# Shaping a minibinder against the nucleoside-triphosphatase THEP1

The surface this binder covers on THEP1, a nucleoside-triphosphatase from Alphaproteobacteria, is a patchwork of loops, strands and helices, with nonpolar side chains set among charged and polar ones. The 64-residue binder meets it with its first and third helices, a loop and its C-terminal tip. All structures and outcomes here come from computation, and none is a measurement.

Target sequence: MTPLACITPTERGVADRLLADAVTRLSSEGIRVLGALRDFEQSDASKQCENTLRLLPNGPIVRITQDLGPGSSACKMDAGALEDAVGIAVARLAAEGADLIVLNKFGLREAEGHGFRQLIGDALASEIPVLLGVSDTHRAAFERFADGMATNLSSDEKAILTWCKTAIARRPNIATG

Starting binder sequence: MSPEERKQAAIERARSLFETYSQLEGDEEFRELKKAFDELVKNNGTLEEAQKLLGKVENFLYEQ

Co-folded model of the target and the binder:
Amino acid sequence: MTPLACITPTERGVADRLLADAVTRLSSEGIRVLGALRDFEQSDASKQCENTLRLLPNGPIVRITQDLGPGSSACKMDAGALEDAVGIAVARLAAEGADLIVLNKFGLREAEGHGFRQLIGDALASEIPVLLGVSDTHRAAFERFADGMATNLSSDEKAILTWCKTAIARRPNIATG
Amino acid sequence: MSPEERKQAAIERARSLFETYSQLEGDEEFRELKKAFDELVKNNGTLEEAQKLLGKVENFLYEQ
């Protein structure tokens, strides 16, 4: 059984807060969590050009949007910066391993075969549990990716922590001796 | 690629995104972006305008 789970929050920011709280709790218990979460310090949703990811554990923080330059109020996703962040996460997994991968979302980049899709695939190939957010907007792409193997969790701290700990405990072990 | 080829690529990318995510037609921002796109195409907009619009569409969808 592939240990893949998602949450689908109904309100902006709820998934990010739930995932961050879960990561804090699990890390305090000695669980090695890799991945990427949204930076919570945005206070004004209208200023989307300050979208940042924090790589787990402990950074770095990567800005994943860019301004369109002087004379423009528009911003766009910085696909290059996102792919650089993915590269760091993939290298960390390969070098250090993980007990759990947590990602803020499976979204536009992942739906198109890019972004953190590689990290998810690498983790699942090593039987490392993966927890992520997915909105209704990207649900169909996520379901095609997951091929029906994902567990849909209620957006609830207890459900999330229970699933994570169960999945970690059921992970096949290599005897250390 | 030439500037005109890059403009058409941006237009076709945006068109594909509007088609793929058409379930969002009830969302006000989605509709506003689609109207701006239709106007850009109708008025033969510039490469810069097409790239800026595509950036807005991609950012909106990323935030979904």

Each trial makes one or more substitutions in the incumbent, the best binder so far, and is judged against it.

## Along helix 3

Trial 1 makes E58H, replacing a helix 3 glutamate that only grazes target L108. Predicted binding is worse than the incumbent's, and the substitution is dropped. The histidine packs against L108, and binder N59 gains contact with target K76. The added contacts do not explain the decline, but they show that touching more of the target is no guarantee of improvement.

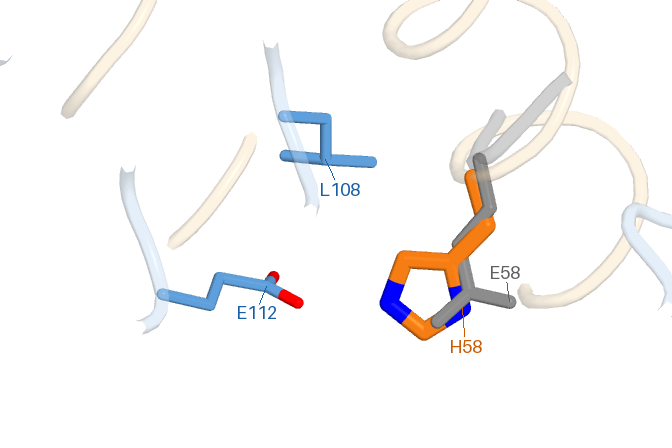
E58H beside target L108 and E112, with the old side chain gray, the new one orange and target residues blue. Here and below, any dashes link polar atoms that lie close in one sampled model; only those that persist from model to model count as bonds in the text.

Trial 2 makes G55K+Y62D. The glycine lightly touches target C75 and K76, while the tyrosine rests against target I64, M77 and K105 and hydrogen-bonds to K105 through its own backbone. The pair is predicted to compromise affinity severely and is discarded. No reliable bound arrangement emerges. Aspartate probably cannot fill the largely nonpolar site of the ring, and lysine would bring a positive charge near K76, so either could be responsible.

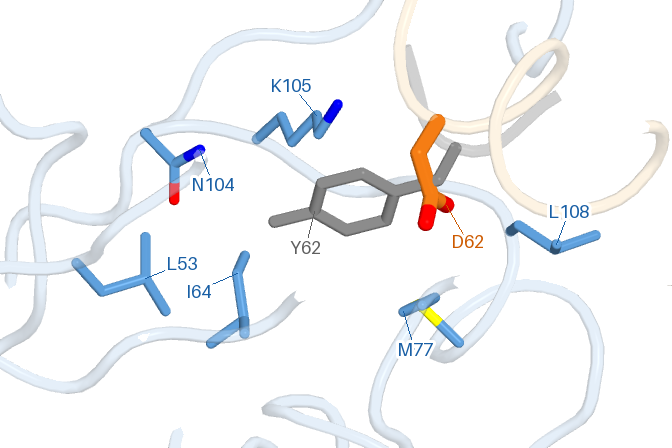
Y62D, laid onto the incumbent's pose, with target I64, M77, K105 and L108.

Trial 3 makes G55A alone, at the same glycine that brushes target C75 and K76. It strengthens modelled binding, and this design becomes the incumbent. The new methyl group packs against K76. It probably fills a small gap, and alanine also favors a helix more than flexible glycine does.

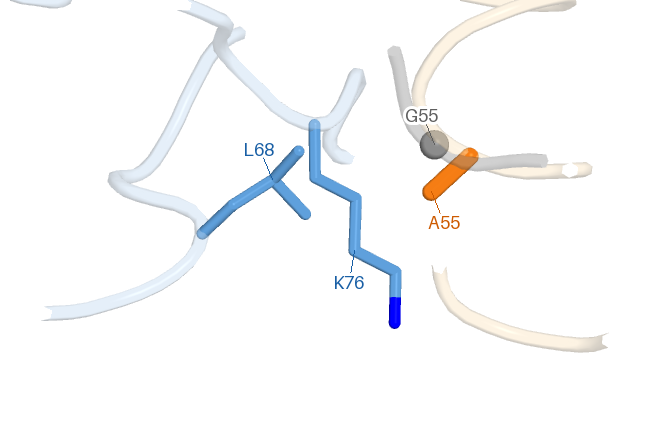
G55A with target L68 and K76.

Trial 4 makes L61Q+E63D. The leucine lies against target L108, and its backbone hydrogen-bonds to target H138. The glutamate forms a salt bridge with target R38 and a hydrogen bond with target N51. Interaction is predicted to be strongly disfavored, so the incumbent stays. The variant cannot be placed on the target with confidence. Glutamine makes a nonpolar contact polar, while aspartate keeps the charge but may be too short to reach its partners.

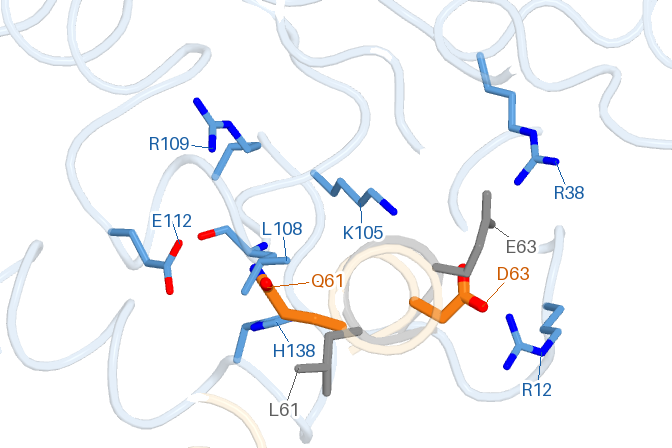
L61Q+E63D, laid onto the incumbent's pose, with target R38, K105, L108 and H138.

Trial 5 makes A55L+E63I, changing the alanine against target K76 and the glutamate bonded to target R38 and N51. Computed binding is far worse than the incumbent's, and neither substitution is kept. The leucine still contacts K76, but the isoleucine loses both polar bonds and merely skims target R12 and K105. Those lost bonds are the likelier cause, although extra bulk at position 55 may contribute.

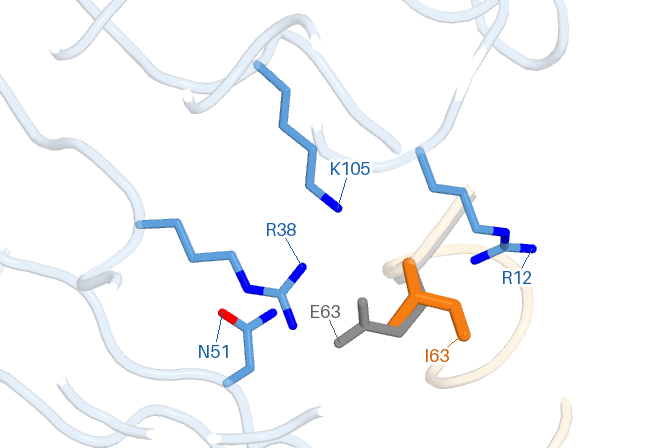
E63I with target R12, R38, N51 and K105.

Trial 6 makes L54R+K56M. The leucine has no consistent contact with the target, and the lysine only brushes target L68 and A74. The pair boosts predicted affinity and joins G55A in the incumbent. The arginine also stays clear of the target, while the methionine settles against A74. An uncharged chain may suit that small nonpolar residue, but the arginine could be helping indirectly, and the credit cannot be divided.

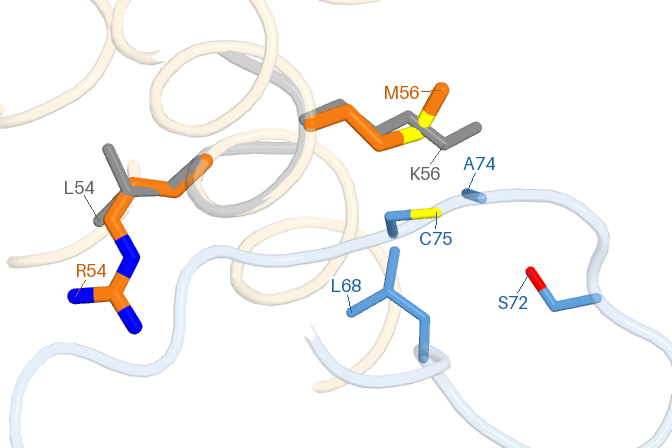
L54R+K56M with target L68, S72, A74 and C75.

## Around target T137 and C75

Trial 7 makes L24M in the binder's loop, where leucine makes glancing contact with target T137. It leaves predicted binding about as it is and is not adopted. The methionine packs against T137, but binder Q64 loses its hydrogen bond to that same threonine. The gain and loss may cancel.

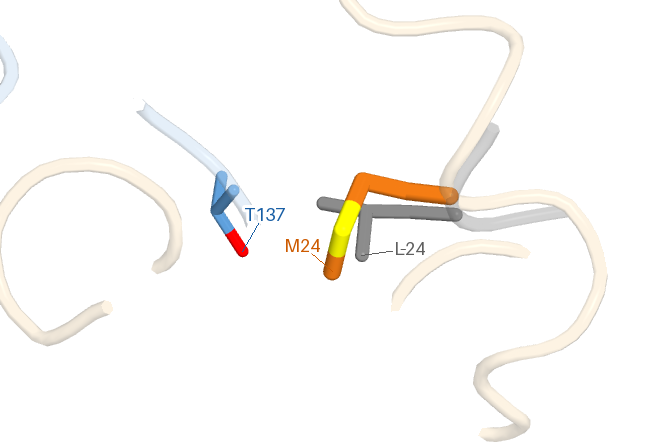
L24M beside target T137.

Trial 8 makes Q51E+N59L in helix 3. The glutamine has no lasting target contact, and the asparagine lies against target C75 and K76. Interaction is predicted to be favored, and both substitutions enter the incumbent. The glutamate stays off the target, and the leucine packs on C75 alone. A nonpolar side chain plausibly suits cysteine better than an amide does, though an indirect effect of Q51E cannot be excluded.

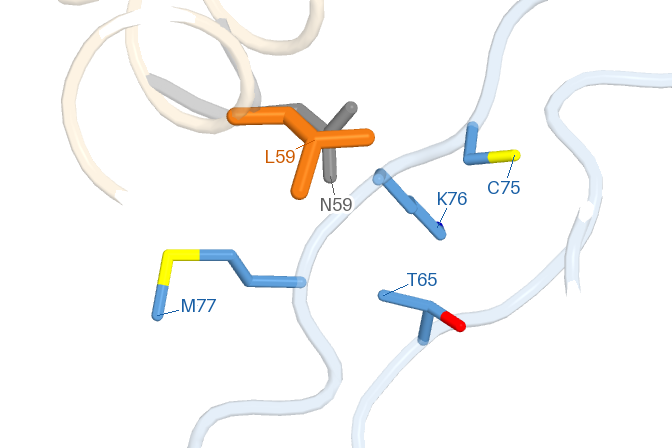
N59L with target T65, C75, K76 and M77.

Trial 9 makes L17F+L59V. Binder L17, in helix 1, just reaches target L108 and E112, while binder L59 rests on target C75. Modelled binding is on par with the incumbent's, so both leucines remain. The phenylalanine packs against L108, the valine meets target C75, K76 and M77, and binder E58 also reaches M77. Position 59 seems to accept another aliphatic residue, at least in this pairing, but the wider contacts bring no net benefit.

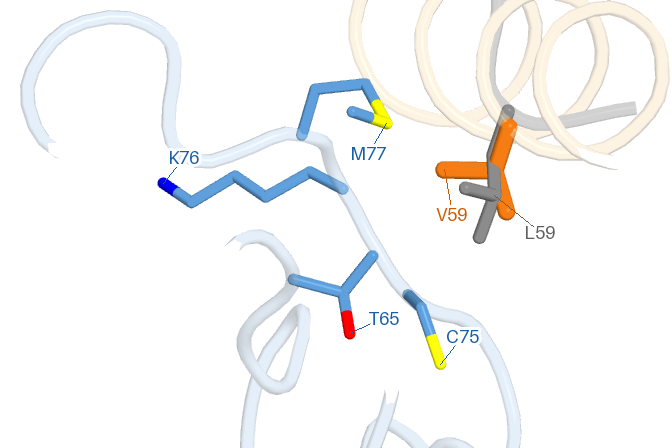
L59V with target T65, C75, K76 and M77.

Trial 10 makes L59R alone, again replacing the leucine against target C75. It is expected to compromise affinity and is set aside. Arginine still packs on C75, so no lost partner accounts for the result. Its charge may be unwelcome beside a nonpolar contact and near target K47 and K76, which would fit the better showing of the designs with leucine or valine.

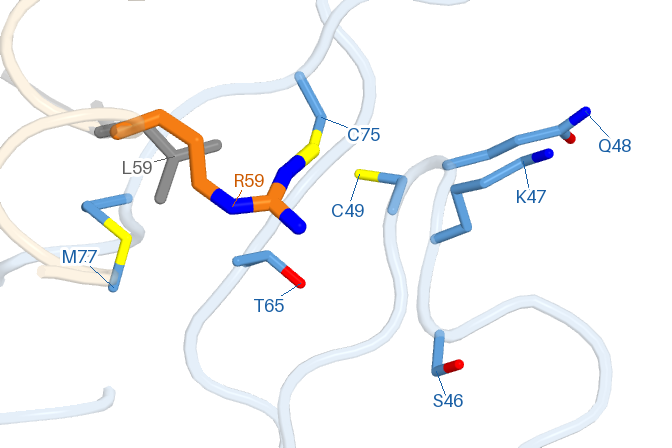
L59R with target K47, T65, C75 and M77.

## Helix 1, the tip and the target L68 patch

Trial 11 makes R13H+Q64I. The helix 1 arginine forms a salt bridge with target E112, and the terminal glutamine both packs against and hydrogen-bonds to target T137. The pair weakens predicted binding and is not kept. Histidine hardly reaches E112, and binder E58 now sits close to that like charge. Isoleucine keeps the T137 packing but trades the hydrogen bond for a backbone bond to target H138. Losing the salt bridge is a plausible cause, though neither substitution is isolated.

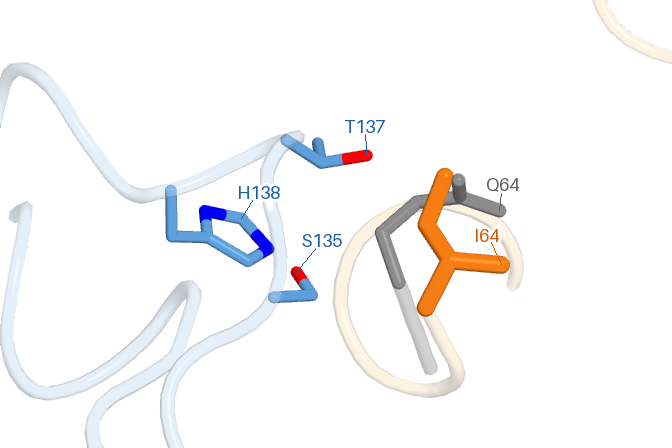
Q64I with target S135, T137 and H138.

Trial 12 makes K52G+M56E, replacing the helix 3 lysine that lies on target L68 and the methionine that lies on target A74. Interaction is predicted to be essentially unaffected, and the incumbent stands. The glycine scarcely touches L68, and the glutamate holds no steady contact. These two packing contacts therefore seem dispensable, or something offsets their loss. This also cautions against crediting the gain in trial 6 to methionine packing alone.

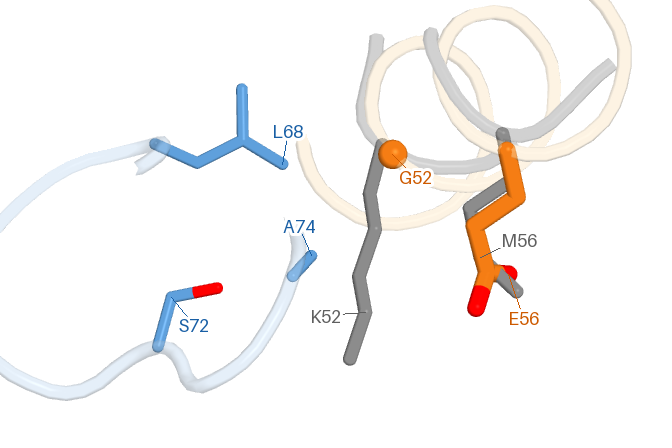
K52G+M56E with target L68, S72 and A74.

Trial 13 makes Y21R+Q64N. The helix 1 tyrosine packs against target L108, T137 and H138 and hydrogen-bonds to H138, while the glutamine contacts and bonds to T137. Predicted binding is far worse than the incumbent's, and the pair is dropped. Arginine keeps only a faint contact with L108, whereas the asparagine makes backbone hydrogen bonds to target S135 and T137. The loss of the tyrosine's packing and hydrogen bond probably matters most.

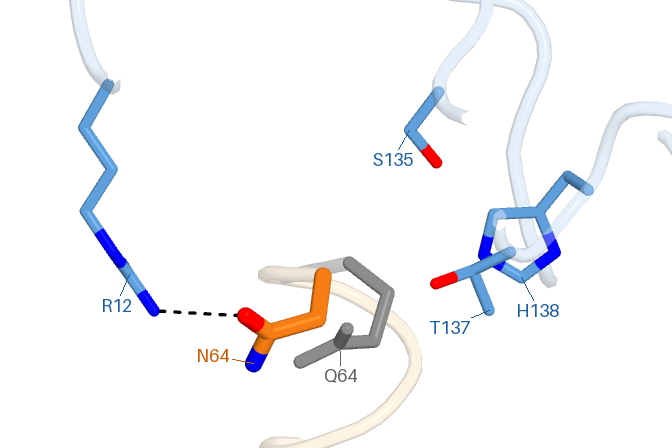
Q64N with target R12, S135, T137 and H138.

Trial 14 makes Y21W+L24F, changing that same tyrosine against target L108, T137 and H138, along with the loop leucine that grazes T137. The pair is predicted to compromise affinity severely, so the incumbent stays. No dependable model of the complex results. Tryptophan is aromatic but bulkier and lacks the hydroxyl, and a second large ring nearby may crowd the site further.

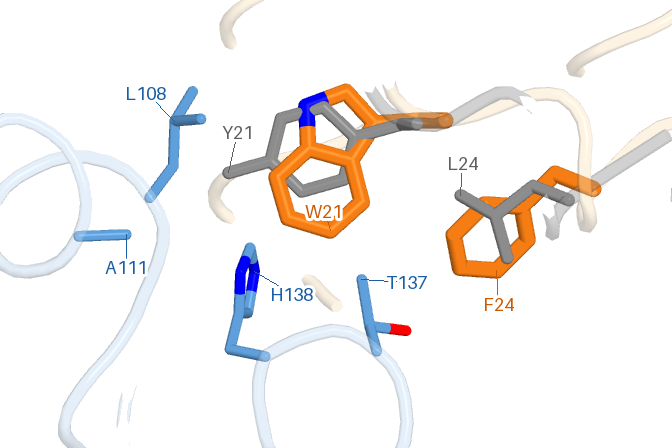
Y21W+L24F with target L108, A111, T137 and H138.

Trial 15 makes Q23K+A55G. The loop glutamine hydrogen-bonds to the backbone of target T137, and the alanine now packs against target L68 and K76. The pair weakens computed binding and is discarded. The lysine bonds instead to the backbone of target D136 and packs on T137. The glycine only skims target C75 and K76, although binder M56 and L59 pick up contacts with L68 and K76, respectively. Losing the methyl group is a likely cause, in agreement with trial 3, but Q23K may share the blame.

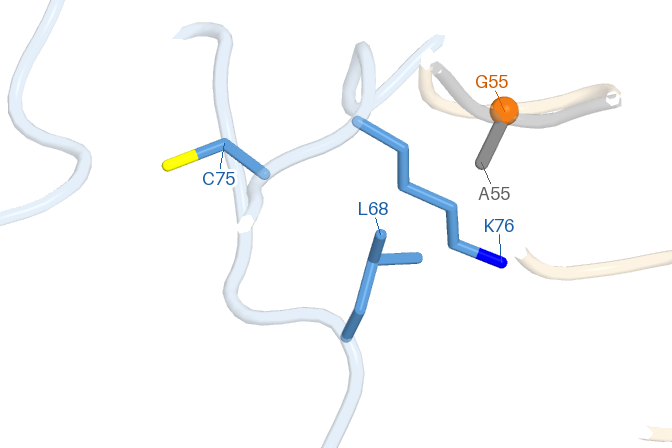
A55G with target L68, C75 and K76.

## The interface as a whole

The best design is the incumbent from trial 8, carrying Q51E+L54R+G55A+K56M+N59L. Its predicted binding is far better than that of the starting design, and its interface is modelled with confidence.

Final binder sequence: MSPEERKQAAIERARSLFETYSQLEGDEEFRELKKAFDELVKNNGTLEEAEKLRAMVELFLYEQ

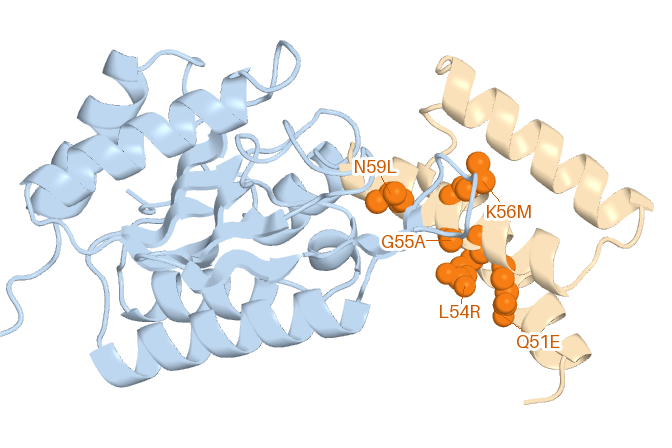
The final complex, with the target pale blue, the binder pale orange and side chains that differ from the start shown as orange spheres.

The predictions favor keeping binder Y21 against target L108, T137 and H138, binder L61 against target L108, and binder Y62 against target I64, M77, K105 and R109. They also favor long charged side chains that reach their partners: binder R13 for target E112, and binder E63 for target R38 and N51. Binder Q23 and Q64 add hydrogen bonds at target T137. These positions are only ever changed in pairs of substitutions, so their individual importance is inferred.

Along helix 3, the predictions favor a small alanine at binder position 55, against target L68 and K76, and an aliphatic residue at position 59, against target C75. Binder positions 52 and 56 appear tolerant. They argue against glycine at 55, histidine at 58 and arginine at 59, and suggest avoiding shortened or neutralized salt-bridge partners, charged replacements for the tyrosines, and added bulk around position 21.